The target, a Saccharibacillus DUF937 domain-containing protein or one domain of it: MGFNLGGLGDMLGKLQGSGGQGAGGLGGLSEMLNKLPLGELLQKLPLDQLLNSEFLQQHTPFKSAAEMLQKFGIGGTNANDLQNVPPQELDEKVNANTKFGSMQELLQKGLEFMQQRQGK

The starting design, a 64-residue minibinder: MSEETRRRLLHVLFLNIARAAALIEEAERRGELSEERRREIIESAFERAISNFMEILREDRRSN

Predicted starting complex, target first:
Amino acid sequence: MGFNLGGLGDMLGKLQGSGGQGAGGLGGLSEMLNKLPLGELLQKLPLDQLLNSEFLQQHTPFKSAAEMLQKFGIGGTNANDLQNVPPQELDEKVNANTKFGSMQELLQKGLEFMQQRQGK
Amino acid sequence: MSEETRRRLLHVLFLNIARAAALIEEAERRGELSEERRREIIESAFERAISNFMEILREDRRSN
Repeated sequence: MGFNLGGLGDMLGKLQGSGGQGAGGLGGLSEMLNKLPLGELLQKLPLDQLLNSEFLQQHTPFKSAAEMLQKFGIGGTNANDLQNVPPQELDEKVNANTKFGSMQELLQKGLEFMQQRQGK
Repeated sequence: MSEETRRRLLHVLFLNIARAAALIEEAERRGELSEERRREIIESAFERAISNFMEILREDRRSN
């Protein structure tokens, strides 16, 4: 089973059901990472739709994912550098450039935005 | 899985998602995006994310 939009809808429903009531509001993606096998988790996430240009333009000052990556100083799309970017630095850049407090919150909103567009 | 390892996995996942989105947007801008090209970009991002996850998990096991 490859990339199935129906499977994405089910996953978004689960994430919305586990949305946080507390100040940290970061439950959905964290919970999925703790519960699911690594491969199954990656198969269920909409890798190309979470941070698309429409979402970024509506919720951040960035026009595209490429602009966001450039602003964060990540240097394009070099795979060898992905693991070396400090997680705390990424969260700080998200908080400094958007209204979100962390990359997890940004991803969560992206999932909600994608679900709203796919509605019915 | 430790909370530190979970943050590293989320971090790598975020970067791979952002890269895939950037590649698709560039292909679409050039008028070169097809369903096959989109699938190729997504599959490559998926494979890369798995490789990154496996490396992070291997490092976590070695670090006591």

The site is mostly helical and rich in leucine. The binder's first helix lies against target residues including L51, L69, L82, L90 and M103, while its second covers target L33, L38, L42 and L47. Target D48, S53, Q83 and D91 offer polar partners.

Nothing here is measured in a lab: every structure and outcome comes from computational prediction. Each variant is compared with the parent sequence, the best design up to that point.

## Variant 1

Are I17M, R38V and E43N swaps I'd regret ordering?

Result: Probably; predicted binding gets worse. In the parent, binder I17 nestles against target L47, L50 and L51, R38 forms a salt bridge with target D48, and E43 touches target F3. Valine cannot keep that bridge, but the variant has no reliable modelled structure to confirm a cause.

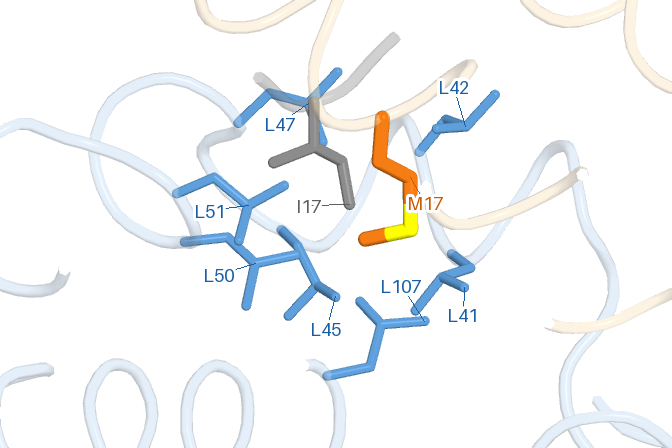
I17M near target L47, L50 and L51, with the old side chain gray, the new one orange and target residues blue. Dashes in these pictures mark polar contacts in a single prediction; the description keeps to bonds found in a majority of the models.

## Variant 2

Do R7V, E25R, R38H and A45F leave affinity intact?

Result: No, predicted affinity drops sharply, and the binder's placement becomes uncertain. The swaps replace binder R7 and R38, which pair with target D91 and D48, and reverse the charge of E25, which hydrogen-bonds to target S53 and A65. Losing these anchors may matter, as may the bulk of F45.

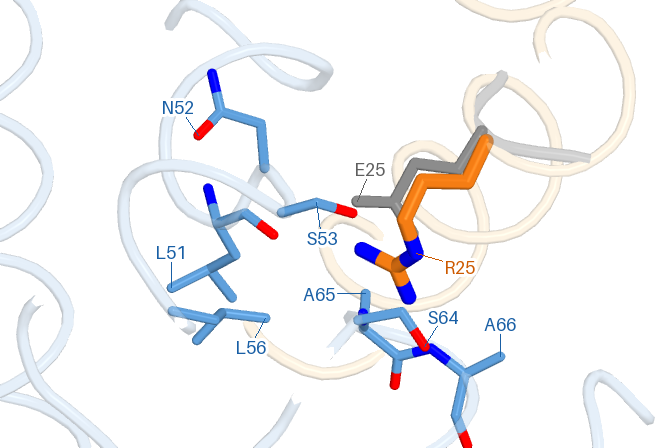
E25R, laid onto the parent's pose, near target S53, S64 and A65.

## Variant 3

Do F14R, E43I and F46N improve binding?

Result: No, predicted binding is far worse, with no dependable pose. Binder F14 normally sits among target L51, M68, F72 and M103, and F46 against target L42 and L47. Charged or polar groups probably suit these oily surroundings poorly.

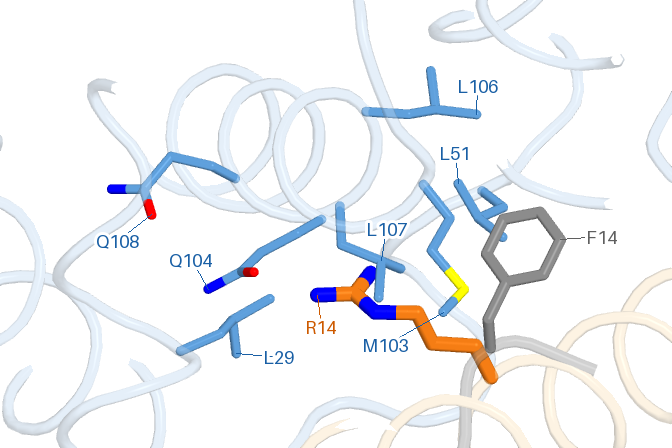
F14R, laid onto the parent's pose, near target L51, M103 and L107.

## Variant 4

How do F14G, A49V and N52S affect the bound state?

Result: Its predicted stability is about the same. Binder G14 only grazes the pocket phenylalanine filled, and V49 loses contact with target L42. The binder shifts, however, and S52 and R6 gain hydrogen bonds to target Q83 and Q104, which may compensate. The parent stays.

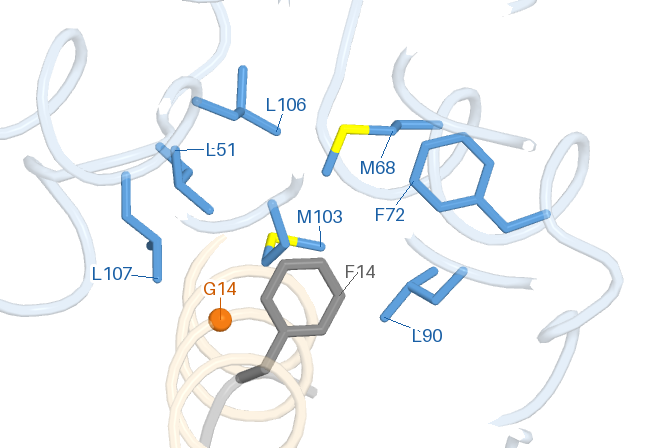
F14G amid target L51, M68, F72 and M103.

## Variant 5

Do R19K and F46L improve complementarity?

Result: No, predicted binding is essentially unchanged. Binder K19 keeps target L82 but gives up arginine's hydrogen bond to the target T77 backbone. Binder L46 still reaches target L42 and L47, suggesting that a smaller hydrophobe can serve here. Neither swap is kept.

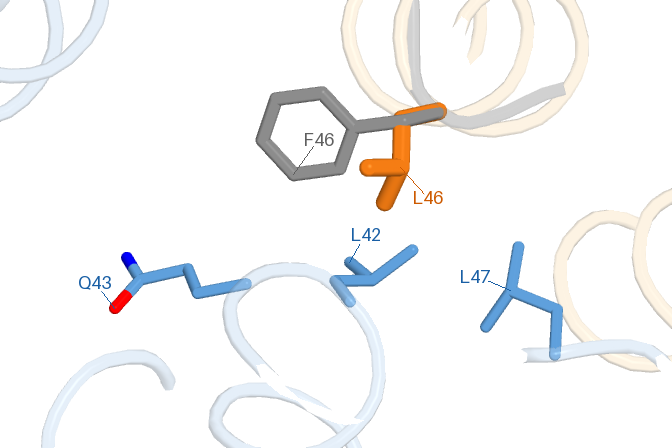
F46L near target L42, Q43 and L47, with the old binder laid onto the new pose.

## Variant 6

Would I regret ordering M1P, H11A and R19L?

Result: No, predicted binding improves. In a shifted pose, binder P1 meets target L26, and A11 keeps target P87 and M103 while releasing L90. Binder L19 loses the bond to target T77 and only brushes target L69 and L82. Removing polar bulk may let the helix settle better, though no single swap can be credited. This becomes the parent sequence.

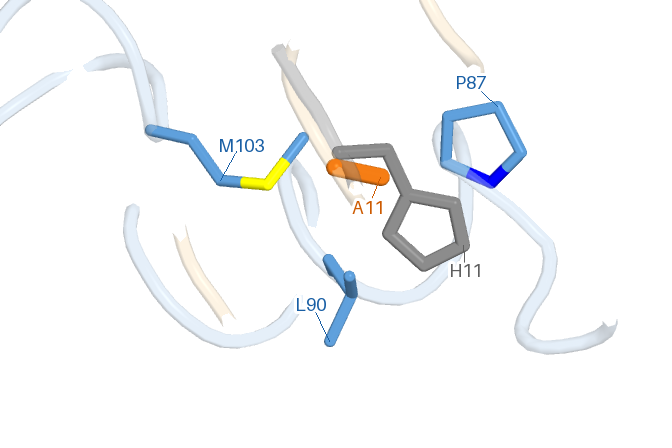
H11A near target P87, L90 and M103, with the old binder laid onto the new pose.

## Variant 7

Do A21N and L23R leave affinity intact?

Result: Predicted affinity actually increases. Binder A21 made little contact, whereas N21 hydrogen-bonds to the backbone of target L47 and L50. Binder position 23 has no lasting contact either way, so the asparagine is the likelier contributor. Both swaps carry forward.

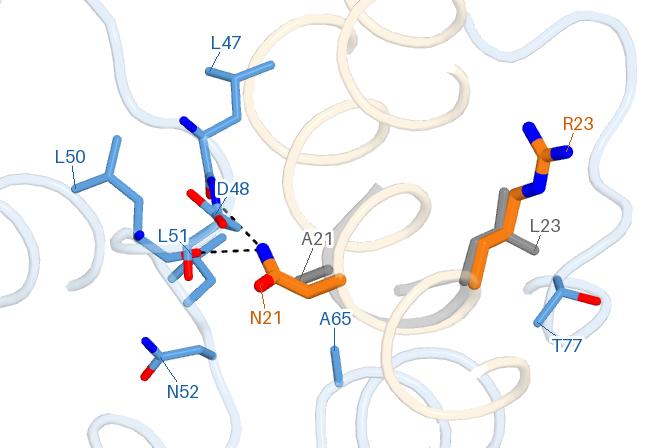
A21N and L23R, with target L47, D48, L50 and N52.

## Variant 8

Do R7Q, L15T, E25D and I42L improve binding?

Result: No, predicted binding worsens. The pose shifts, binder Q7 lacks the salt bridge to target D91, and T15 loses target I74 and V85. The shorter D25 keeps target S53 but misses the A65 backbone, while binder L42 loses target L42. These losses may add up.

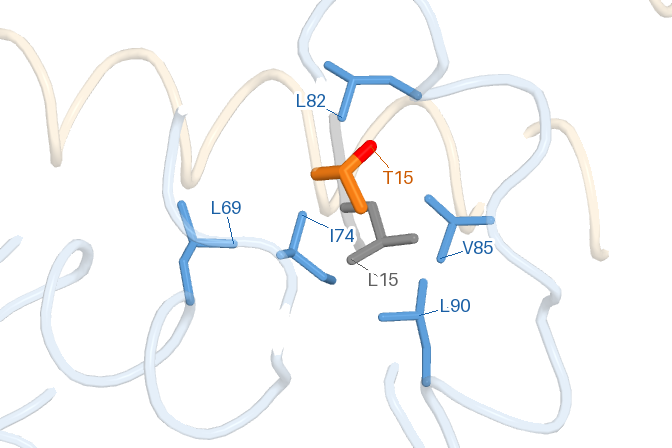
L15T among target I74, L82, V85 and L90.

## Variant 9

What do A18S, A22M and E25R do to the bound state?

Result: It is predicted to be strongly destabilised, and no trustworthy pose emerges. Binder A18 and A22 lie against target L69, A65 and A66, where polarity or bulk may fit badly. Arginine also cannot accept the hydrogen bonds that binder E25 can.

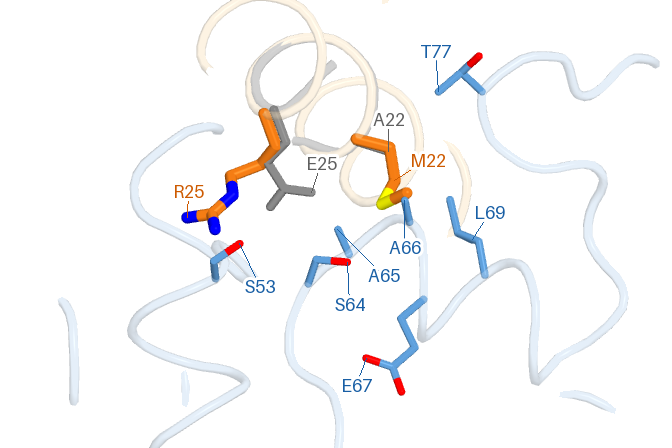
E25R and A22M, laid onto the parent's pose, near target S53, A65 and A66.

## Variant 10

Do R6N, I42V, E47Y and A49M improve complementarity?

Result: Yes, predicted binding improves. Binder N6 trades a backbone hydrogen bond with target L15 for one with L26. Binder V42 and Y47 keep their predecessors' partners, while M49 reaches target L33 and L47, where alanine had no steady contact. That extra hydrophobic packing plausibly helps. All four swaps enter the parent sequence.

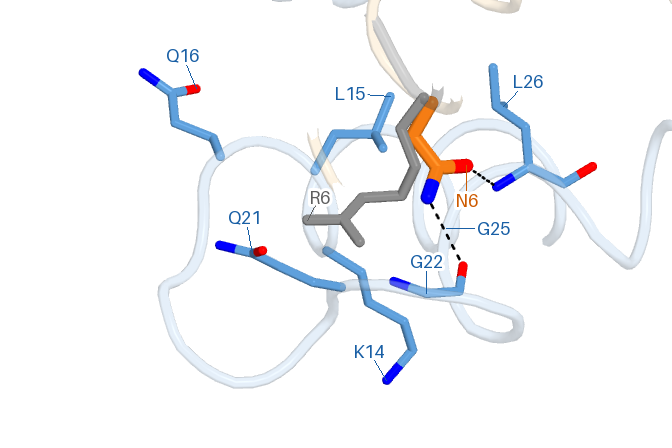
R6N near target L15, G25 and L26.

## Variant 11

Are L10F, L15R and R48A an order I'd regret?

Result: Probably; predicted binding weakens. As the pose shifts, binder F10 keeps target Q104 but loses target L15, L26 and M103. Binder R15 gains backbone hydrogen bonds to target L82 and V85, yet brings charge into a hydrophobic patch. Binder R48 had little contact to lose, so the other swaps look likelier causes.

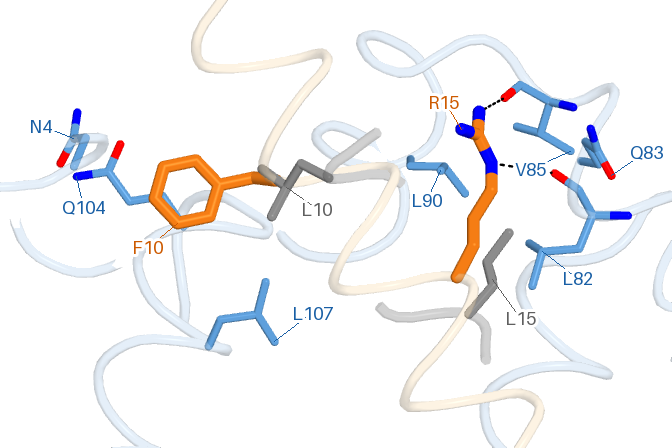
L15R and L10F, with target L82, V85, L90 and Q104.

## Variant 12

Does affinity survive L15N and N52P?

Result: No, predicted affinity falls steeply. Binder N15 bonds to the target L82 backbone but loses target V85 and L90. Binder P52 gives up a hydrogen bond to target Q83 and may distort the second helix. Either swap could be responsible.

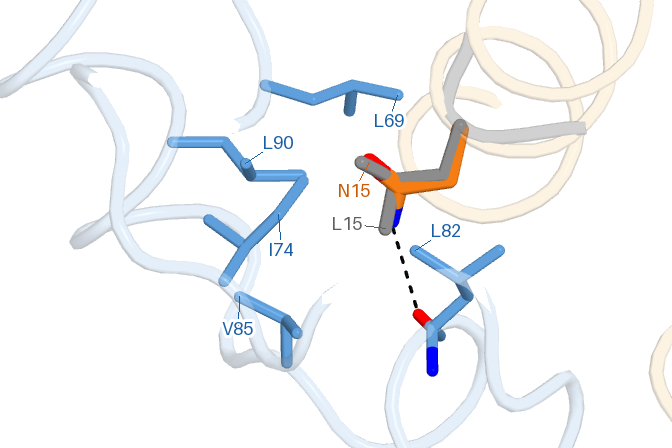
L15N among target I74, L82, V85 and L90.

## Variant 13

Do F14I, V42I and I50L improve binding?

Result: No, the prediction is roughly neutral. Binder I14 loses target L51, M68, F72 and L106, keeping M103 and adding L107. Binder I42 has the same partners as valine, and L50 adds target N34. The aromatic ring again appears dispensable, but the parent stays.

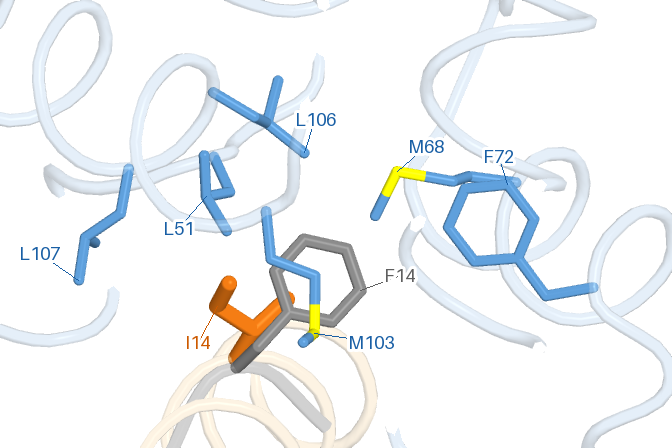
F14I amid target L51, F72, M103 and L107.

## Variant 14

How does the bound state respond to P1F, A18D, E25R and F46Y?

Result: It is predicted to be much less stable, with no reliable pose. Binder D18 would put charge against target L69, and Y46 a hydroxyl among target leucines, while R25 removes the hydrogen-bonding glutamate. Any of these could contribute.

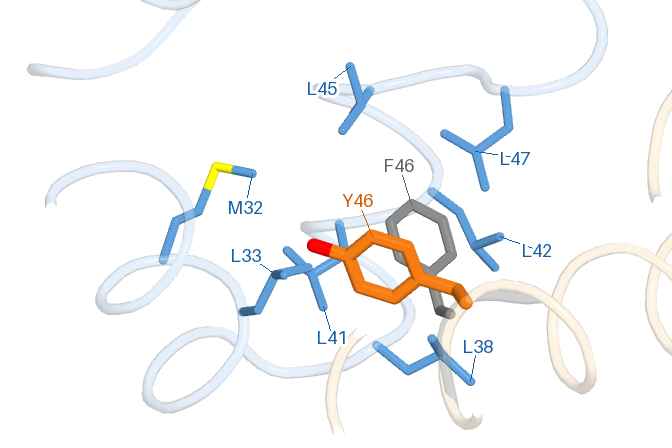
F46Y, laid onto the parent's pose, near target L33, L38, L42 and L47.

## Variant 15

Do P1M, E3S, N6L and A11I improve complementarity?

Result: No, predicted binding is far worse. Binder L6 loses the hydrogen bond to the target L26 backbone. Binder I11 touches target P87 and M103 as alanine did, but may crowd them, while M1 and S3 make no lasting contact. The contacts only partly explain so large a drop.

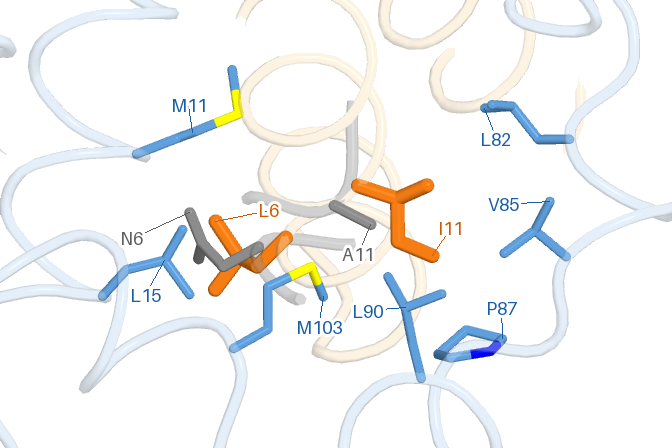
N6L and A11I, with target L15, P87 and M103.

## Variant 16

Would I regret ordering F14P, A22M and R48P?

Result: Probably; predicted binding is much worse, and the pose is unresolved. Prolines may disrupt both binder helices, which would explain more than losing the F14 ring does. Binder M22 may also crowd target A65 and A66.

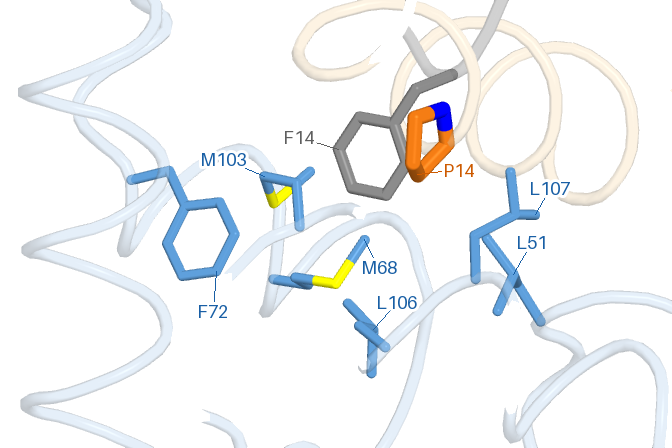
F14P amid target L51, M68, F72 and M103.

## What the target wants

The best design is variant 10, carrying M1P, R6N, H11A, R19L, A21N, L23R, I42V, E47Y and A49M. Its predicted binding is far better than the start's, and its interface is modelled with confidence.

Its sequence: PSEETNRRLLAVLFLNIALANARIEEAERRGELSEERRREIVESAFYRMISNFMEILREDRRSN

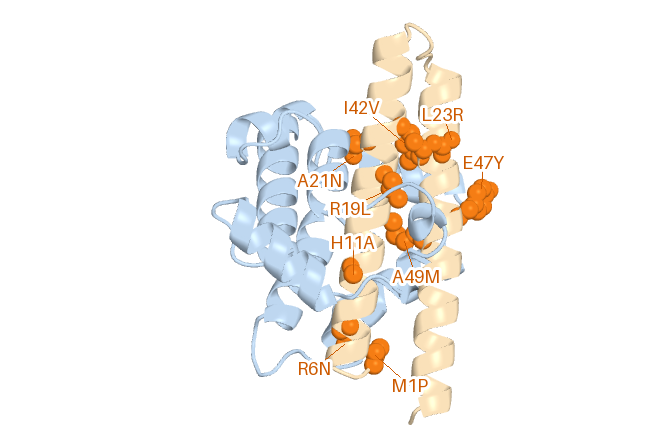
The final complex, with the target pale blue, the binder pale orange and side chains that differ from the start as orange spheres.

Because swaps always come in groups, advice on single positions is inference. The predictions favor a hydrophobic face built from binder L10, F14, L15, I17, F46 and M49, set against the target's leucines and methionines. Binder position 14 tolerates smaller uncharged residues, and 46 accepts leucine in the starting design. Position 15 appears to need its hydrophobe, since every polar replacement comes with weaker predicted binding. Small alanines suit binder positions 11, 18 and 22.

Around that face, the predictions favor specific polar partners: binder N6 and N21 for the target backbone, E25 for target S53 and A65, and R7 and R38 for target D91 and D48. They disfavor arginine at binder position 25, polar groups in the hydrophobic patches, bulk at the close-fitting alanines, and proline within either helix.